Designing a minibinder against a bacterial YCII-related domain-containing protein

The site on this bacterial YCII-related domain-containing protein poses a problem of mixed chemistry. Along one helix, methionines, alanines and a tryptophan lie among charged and polar residues, and the loop that follows exposes backbone groups. A binder has to cover the nonpolar surface without leaving polar groups buried and unpaired.

Target sequence: MPKYIYIYHGGSKPETEAEQQRVMAAWGAWMEDLGPKLADGGAPVGQSKTVTKDGVSDDGGANPISGYSMVEATDHDEAAKMAAGCPILDDGGTVEIAEILPM

Starting binder, 85 residues: SKEDAEDAEGSFRTLKSFMKLYMMMMKNAKRAKEEGSEEAAEIEEAPEAMRNSALGFVRRYGPKIMKYASRRSRRRFRRYVRMLQ

Backbone model:
């Protein structure tokens, strides 16, 4: 089955531990809905660096990643439908979806 | 079969993701209890929903994991089940 990466952008930092617990519970509920299609639950990520021929920048450009997951889906449209329930969409974020091409 | 083994390993990976979240939530709850946070009751209650989700996943997909997954995955699966109890 084709594999897709979900690249998360945006979202907010929980201000309290109680809010953090509520956010994690929401992500867990969504992962339960994905079931076995969740290939990798992923993780949040910290601040980016960008390396070019000219050196290293301490940022990820205009739209840095905030986390990732991987899923299996029949096609790109199905992967997008699966992402519609992602909690980050209610938290000011987005899900960028690309197929992980077979090698 | 090879297809059954791949499906079982997929199910195990999803359980692993649940367990990662559950353990983080439990760690937060333990810290809140030790600190006497005003929100401690809410923080301590949050892992229960995650535990129930993980147990539901174990009930639904555990038989396949135990039948078809690798020896290493089955060993880790049993450890996760003990942690949820």
């Amino acid at each position: 089955m084709p594999k897709y990466i979900y690249i998360y952008h945006g979202g907010s930092k929980p201000e309290t531990e109680a809010e953090q617990q509520r956010v994690m519970a929401a992500w867990g509920a969504w992962m339960e809905d994905l079931g076995p299609k969740l290939a990798d639950g992923g993780a949040p990520v910290g601040q980016s660096k960008t390396v070019t021929k000219d050196g290293v920048s301490d940022d990820g450009g205009a739209n840095p990643i905030s986390g990732y997951s991987m899923v299996e889906a029949t096609d790109h449209d199905e992967a997008a439908k699966m992402a519609a329930g992602c909690p980050i969409l209610d938290d000011g974020g987005t899900v960028e979806i690309a197929e992980i091409l077979p090698m | 079969s090879k297809e059954d083994a791949e499906d079982a390993e997929g199910s195990f990976r999803t359980l692993k993701s649940f367990m990662k979240l559950y353990m983080m939530m439990m760690k937060n709850a333990k810290r809140a209890k030790e600190e006497g946070s005003e929100e401690a009751a809410e923080i301590e209650e949050a892992p229960e929903a995650m535990r129930n989700s993980a147990l539901g996943f174990v009930r639904r997909y555990g038989p396949k994991i135990m039948k078809y997954a690798s020896r290493r995955s089955r060993r880790r699966f049993r450890r996760y089940v003990r942690m949820l109890q």

All structures and outcomes here are computed predictions; none is measured.

The binder meets the site with its first two helices. Each variant is made from, and compared with, the working design, meaning the best so far. Target residues are labelled as such, and all others belong to the binder.

I43Y replaces an isoleucine on helix 2 that rests against target E17, A18 and Q21, with its backbone hydrogen-bonded to that glutamine. The predicted effect is strongly unfavorable for binding. The variant cannot be placed reliably on the target, so its contacts are unknown. A rigid aromatic ring may be too bulky for this spot. The starting binder remains the working design.

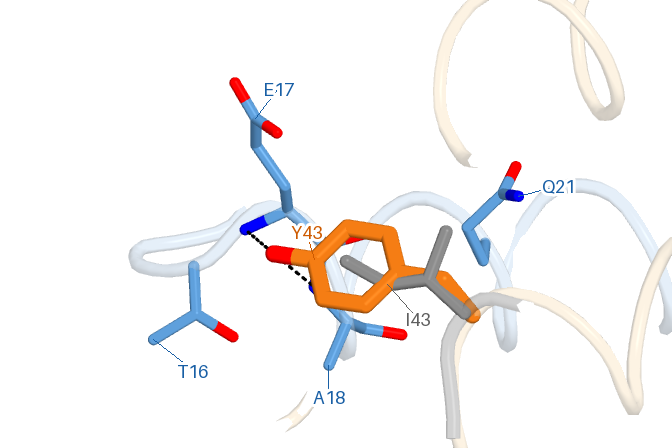
I43Y, with the old side chain in gray, the new one in orange, and target T16, E17, A18 and Q21 in blue. In every panel, a dashed line is a polar contact in that particular model; some don't hold up in repeat predictions, and the text doesn't count them.

E42Y with I43R changes the same isoleucine and its neighbor, a glutamate that touches target A18 and forms a salt bridge with target R22. The call for this pair is that predicted binding is sharply down. No dependable bound arrangement emerges. Removing an acid and adding a positive charge near target R22 could both hurt, but their effects cannot be separated here. Neither mutation is kept.

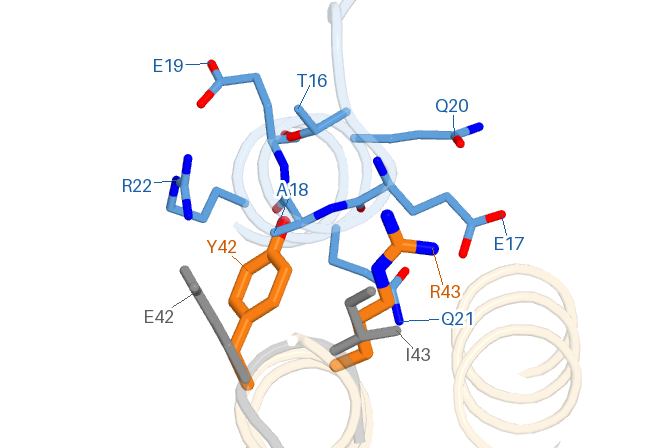
I43R and E42Y, with the variant laid onto the earlier design's pose, beside target residues T16 through R22.

I43M with P63K puts a flexible side chain beside target E17, A18 and Q21, and replaces a helix 2 proline that has no persistent target contact. In summary, this is a neutral change in the prediction. M43 keeps the isoleucine's contacts, K63 finds no lasting partner, and N28 loses its hydrogen bond to target Q21. Methionine probably adapts to the space as tyrosine cannot. The working design is unchanged.

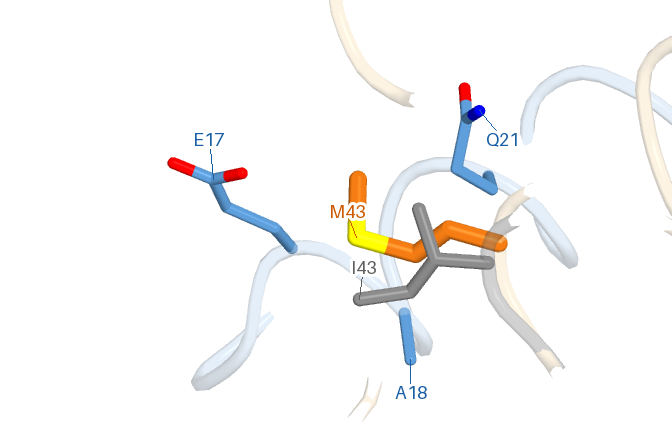
I43M with target E17, A18 and Q21.

M25Y with E39H alters both helices. M25, on helix 1, lies against target Q21, M24 and A25 and hydrogen-bonds to that glutamine through its backbone, while E39, on helix 2, touches target A18. The pair is expected to lower affinity greatly. The modelled complex is too uncertain to assign contacts. Crowding at position 25 is one plausible cause and loss of the glutamate another, and both mutations are dropped.

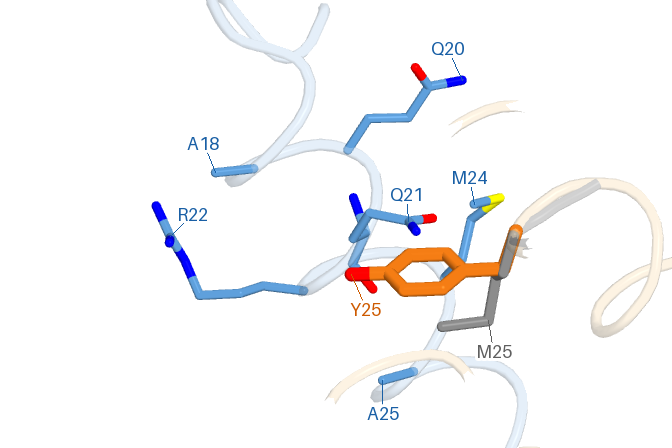
M25Y, with the variant laid onto the earlier design's pose, near target Q21, M24 and A25.

S11A removes the hydroxyl from a helix 1 serine that only grazes target P36. Its predicted effect is favorable for binding. A11 makes the same marginal contact, and F18 loses its packing against target M31, so the contacts do not explain the gain. Alanine's greater helix propensity may steady helix 1. S11A enters the working design.

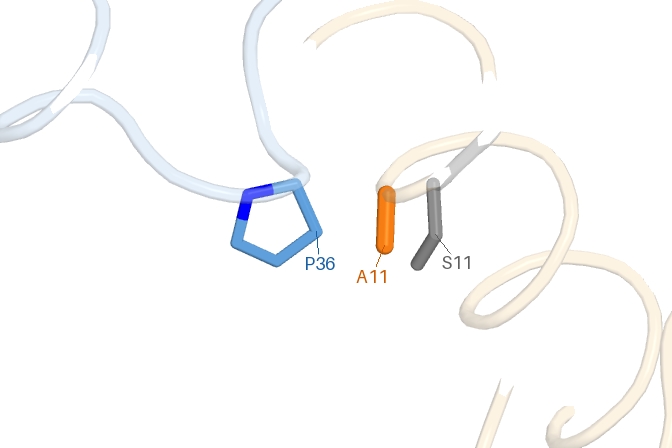
S11A beside target P36.

E42I puts a branched hydrocarbon in place of the glutamate that touches target A18 and pairs with target R22. Here the call is that predicted binding is far down. I42 still meets target A18, but the salt bridge is gone, which suggests that charge pairing is the valuable part of this position. E42 stays.

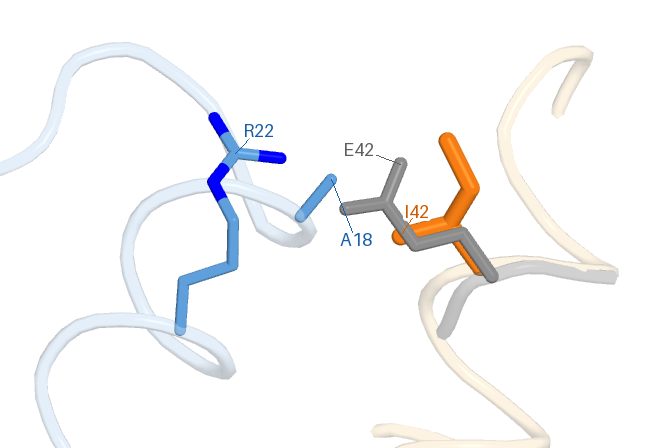
E42I with target A18 and R22.

R13M replaces a helix 1 arginine that, in the working design, lies against target A39, hydrogen-bonds to its backbone and forms a salt bridge with target E72. The prediction amounts to a neutral change. M13 only brushes target L38 and A39, while L21 gains contact with target M24 and N28 a hydrogen bond to target Q20. These gains may offset the losses, or the arginine's bonds may be worth little in competition with water. R13 is retained.

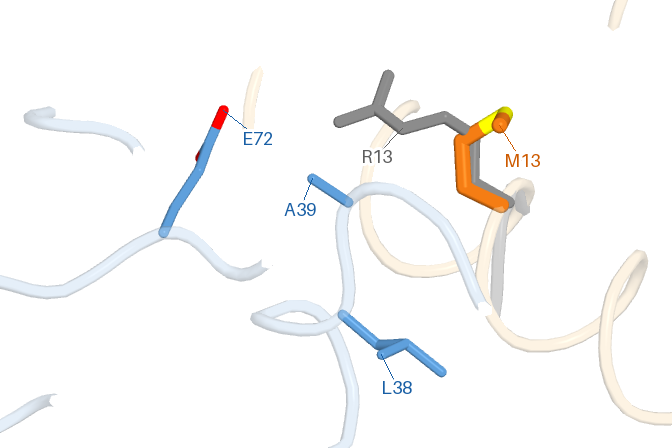
R13M with target L38, A39 and E72.

L21S with N28T changes two helix 1 residues, a leucine that sits against target M31 and an asparagine that hydrogen-bonds to target Q21. Together they are expected to weaken affinity considerably. S21 scarcely reaches target M24 and M31, and T28 touches target E17 and Q21 without the hydrogen bond. New packing of F18, M25 and R60 against target M31, A25 and E32, respectively, does not compensate. Lost nonpolar cover, altered chemistry at position 28, or both could be responsible. The pair is set aside.

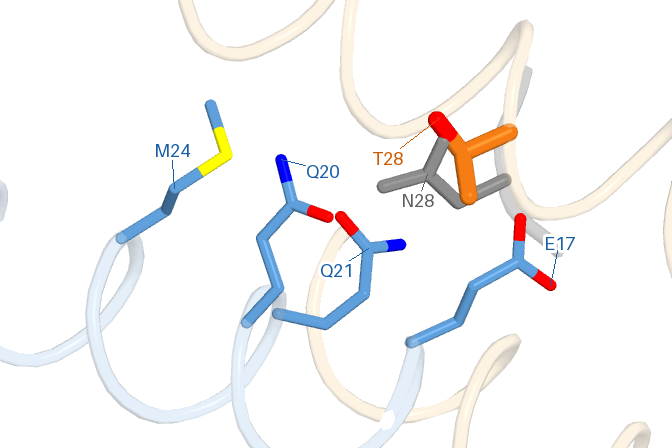
N28T with target E17, Q20, Q21 and M24.

N28Y changes that asparagine alone, exchanging the amide that bonds to target Q21 for an aromatic ring. The computed effect is strongly unfavorable for binding. Y28 lies against target Q20 and M24 instead, and M25 gains contact with target A25. The same hydrogen bond disappears without penalty in the I43M and P63K variant, so the ring's bulk probably contributes to the loss. N28 stays.

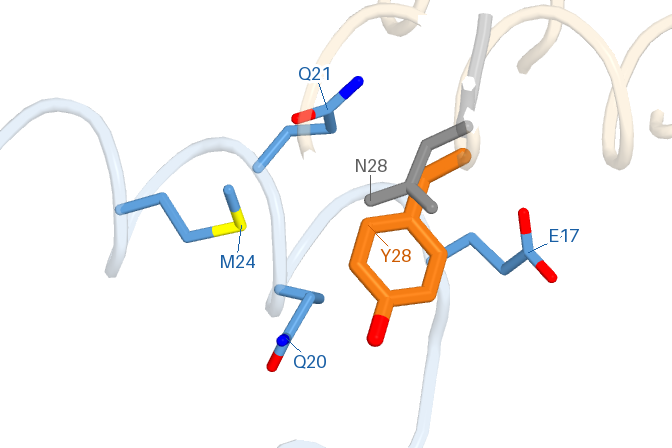
N28Y with target E17, Q20, Q21 and M24.

E42M substitutes a flexible, uncharged side chain for the glutamate next to target A18 and R22. The call is that modelled binding is steeply down. M42 holds no consistent contact with the target, and N28 loses its bond to target Q21. With isoleucine and methionine both faring poorly, the missing charge is a likelier cause than shape. The mutation is not kept.

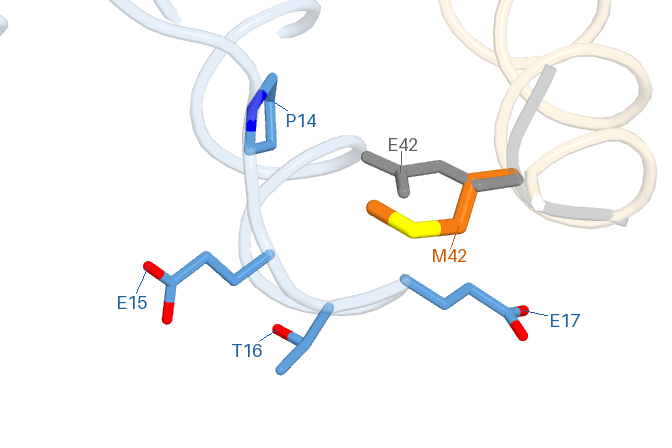
E42M, with the old binder laid onto the new pose, near target P14, E15, T16 and E17.

A11M with M25N enlarges the alanine that skims target P36 and puts a short amide in place of the methionine covering target Q21 and M24. In summary, the prediction is a large setback. No trustworthy binding geometry results. Both variants that replace M25 fare badly, hinting that its long nonpolar chain matters, but each carries a second mutation. A11 and M25 remain.

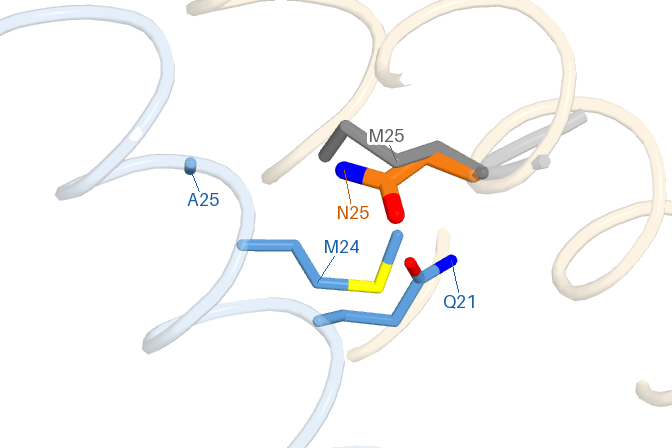
M25N with target Q21, M24 and A25.

E39I makes the helix 2 glutamate that rests on target A18 nonpolar. It is expected to lower affinity by a wide margin. I39 still touches target A18, so the contacts offer no clear explanation. The position may prefer a polar group, or a beta-branched residue may suit the helix poorly. The working design keeps E39.

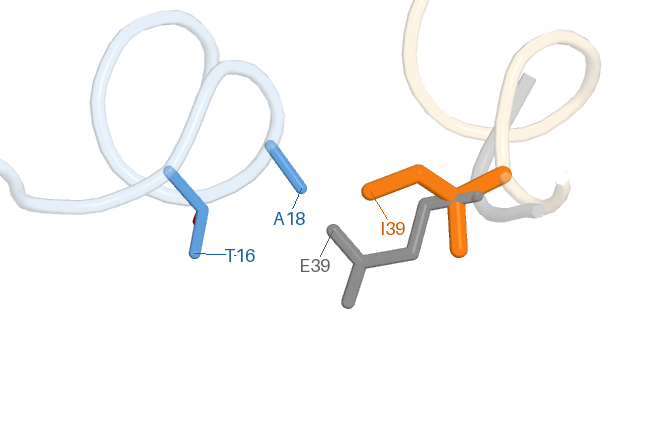
E39I with target T16 and A18.

F18M replaces a helix 1 phenylalanine that lies over target G28 and E32. The predicted effect is strongly favorable for binding. M18 retains only the contact with target E32, but T14, L21 and M25 gain packing against target M31, W27 and A25, respectively. Meanwhile R13 loses its salt bridge to target E72, T14 its packing against target G35, and S17 its hydrogen bond to the backbone of target G41. A slimmer, more flexible side chain seems to let helix 1 settle along the target helix, at some expense to contacts beyond it. F18M is carried forward.

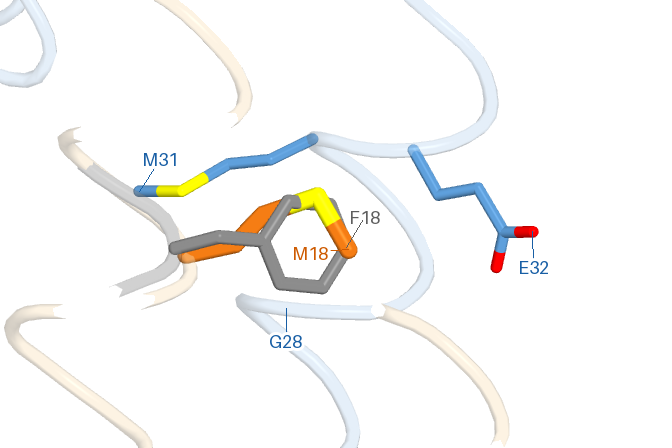
F18M with target G28, M31 and E32.

P47V with G56R changes a proline and a glycine in helix 2, which make only glancing contact with target Q21 and E32, respectively. The call for the pair is that predicted binding is up. V47 remains marginal, while R56 lies against target E32 and forms a salt bridge with it. N28 adds packing against target Q21, and E39 gains hydrogen bonds to target T16 and the backbone of target E17. The hydrogen bonds from R13 to target A39 and from I43 to target Q21 are lost. The new charge pair may help, as may removing two residues that destabilize helices, but neither mutation is tested alone. Both join the working design.

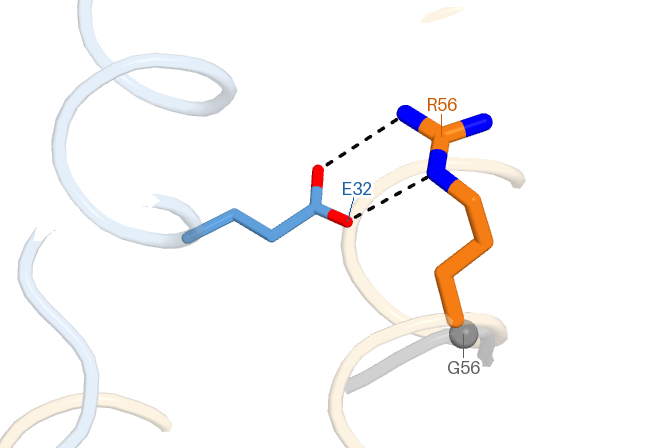
G56R beside target E32.

L21I moves the branch point of the helix 1 leucine that now contacts target W27 and M31. It is expected to leave affinity essentially intact. I21 meets target M24 and M31, and M50 gains contact with target A25. One nonpolar contact apparently substitutes for another. The working design keeps L21.

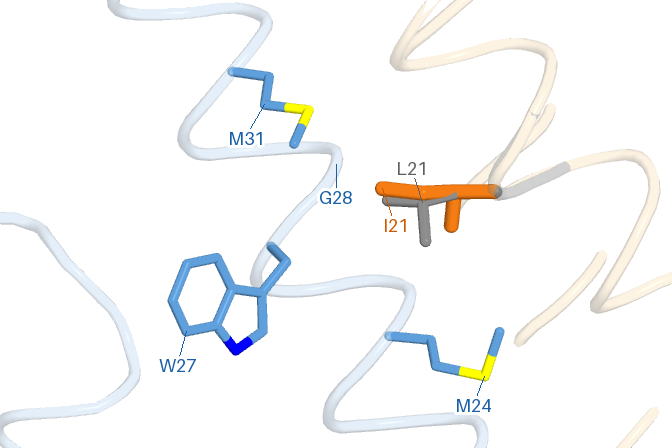
L21I with target M24, W27, G28 and M31.

A32L enlarges a helix 1 alanine that just reaches target E17. The computed outcome is a neutral change. L32 makes fuller contact with target E17, and E39 no longer sits close to that like charge, but N28 loses both its hydrogen bond and its packing with target Q21. Gains and losses plausibly cancel, and A32 stays.

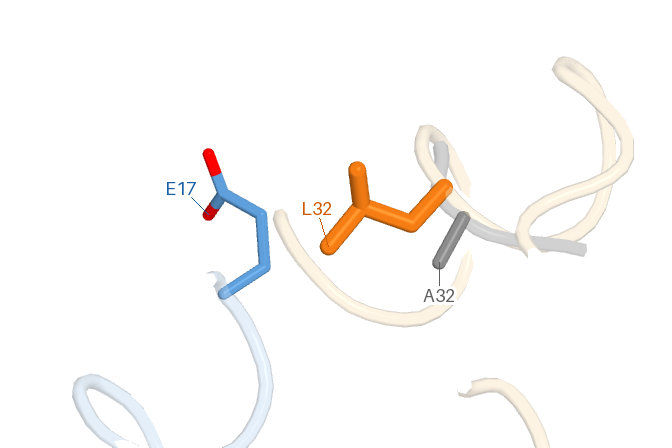
A32L beside target E17.

The best design overall carries S11A, F18M, P47V and G56R. It is predicted to bind far better than the starting binder, and its interface is modelled with confidence.

Final sequence: SKEDAEDAEGAFRTLKSMMKLYMMMMKNAKRAKEEGSEEAAEIEEAVEAMRNSALRFVRRYGPKIMKYASRRSRRRFRRYVRMLQ

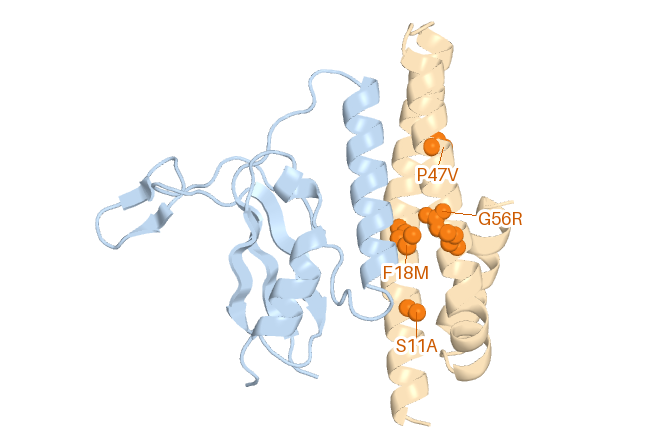
The whole final complex, with the target in pale blue, the binder in pale orange and the side chains that differ from the start as orange spheres.

The predictions favor a binder that covers the middle of the target helix with medium-sized, nonaromatic, nonpolar side chains. Methionine suits position 18, against target M31 and E32, better than phenylalanine. Leucine or isoleucine serves at 21, over target M31, and isoleucine or apparently methionine at 43, beside target A18 and Q21. M25 covers target Q21, M24 and A25, and no variant replacing it holds up. T14, M24, A46, M50, S53, F57 and Y61 also line the interface, but their preferences are untested.

Around this core, the predictions favor matched polar partners: glutamate at 42 for target R22, glutamate at 39 for target T16 and the adjoining backbone, and a compact asparagine at 28 beside target Q21. They also favor alanine at 11 and, as a pair, valine at 47 with an arginine at 56 that reaches target E32. Positions 13 and 32 appear more tolerant. The changes they argue against are aromatic bulk at 18, 28 or 43, nonpolar replacements for the glutamates at 39 and 42 and, on the weaker evidence of double mutations, small polar residues at 21 or 25.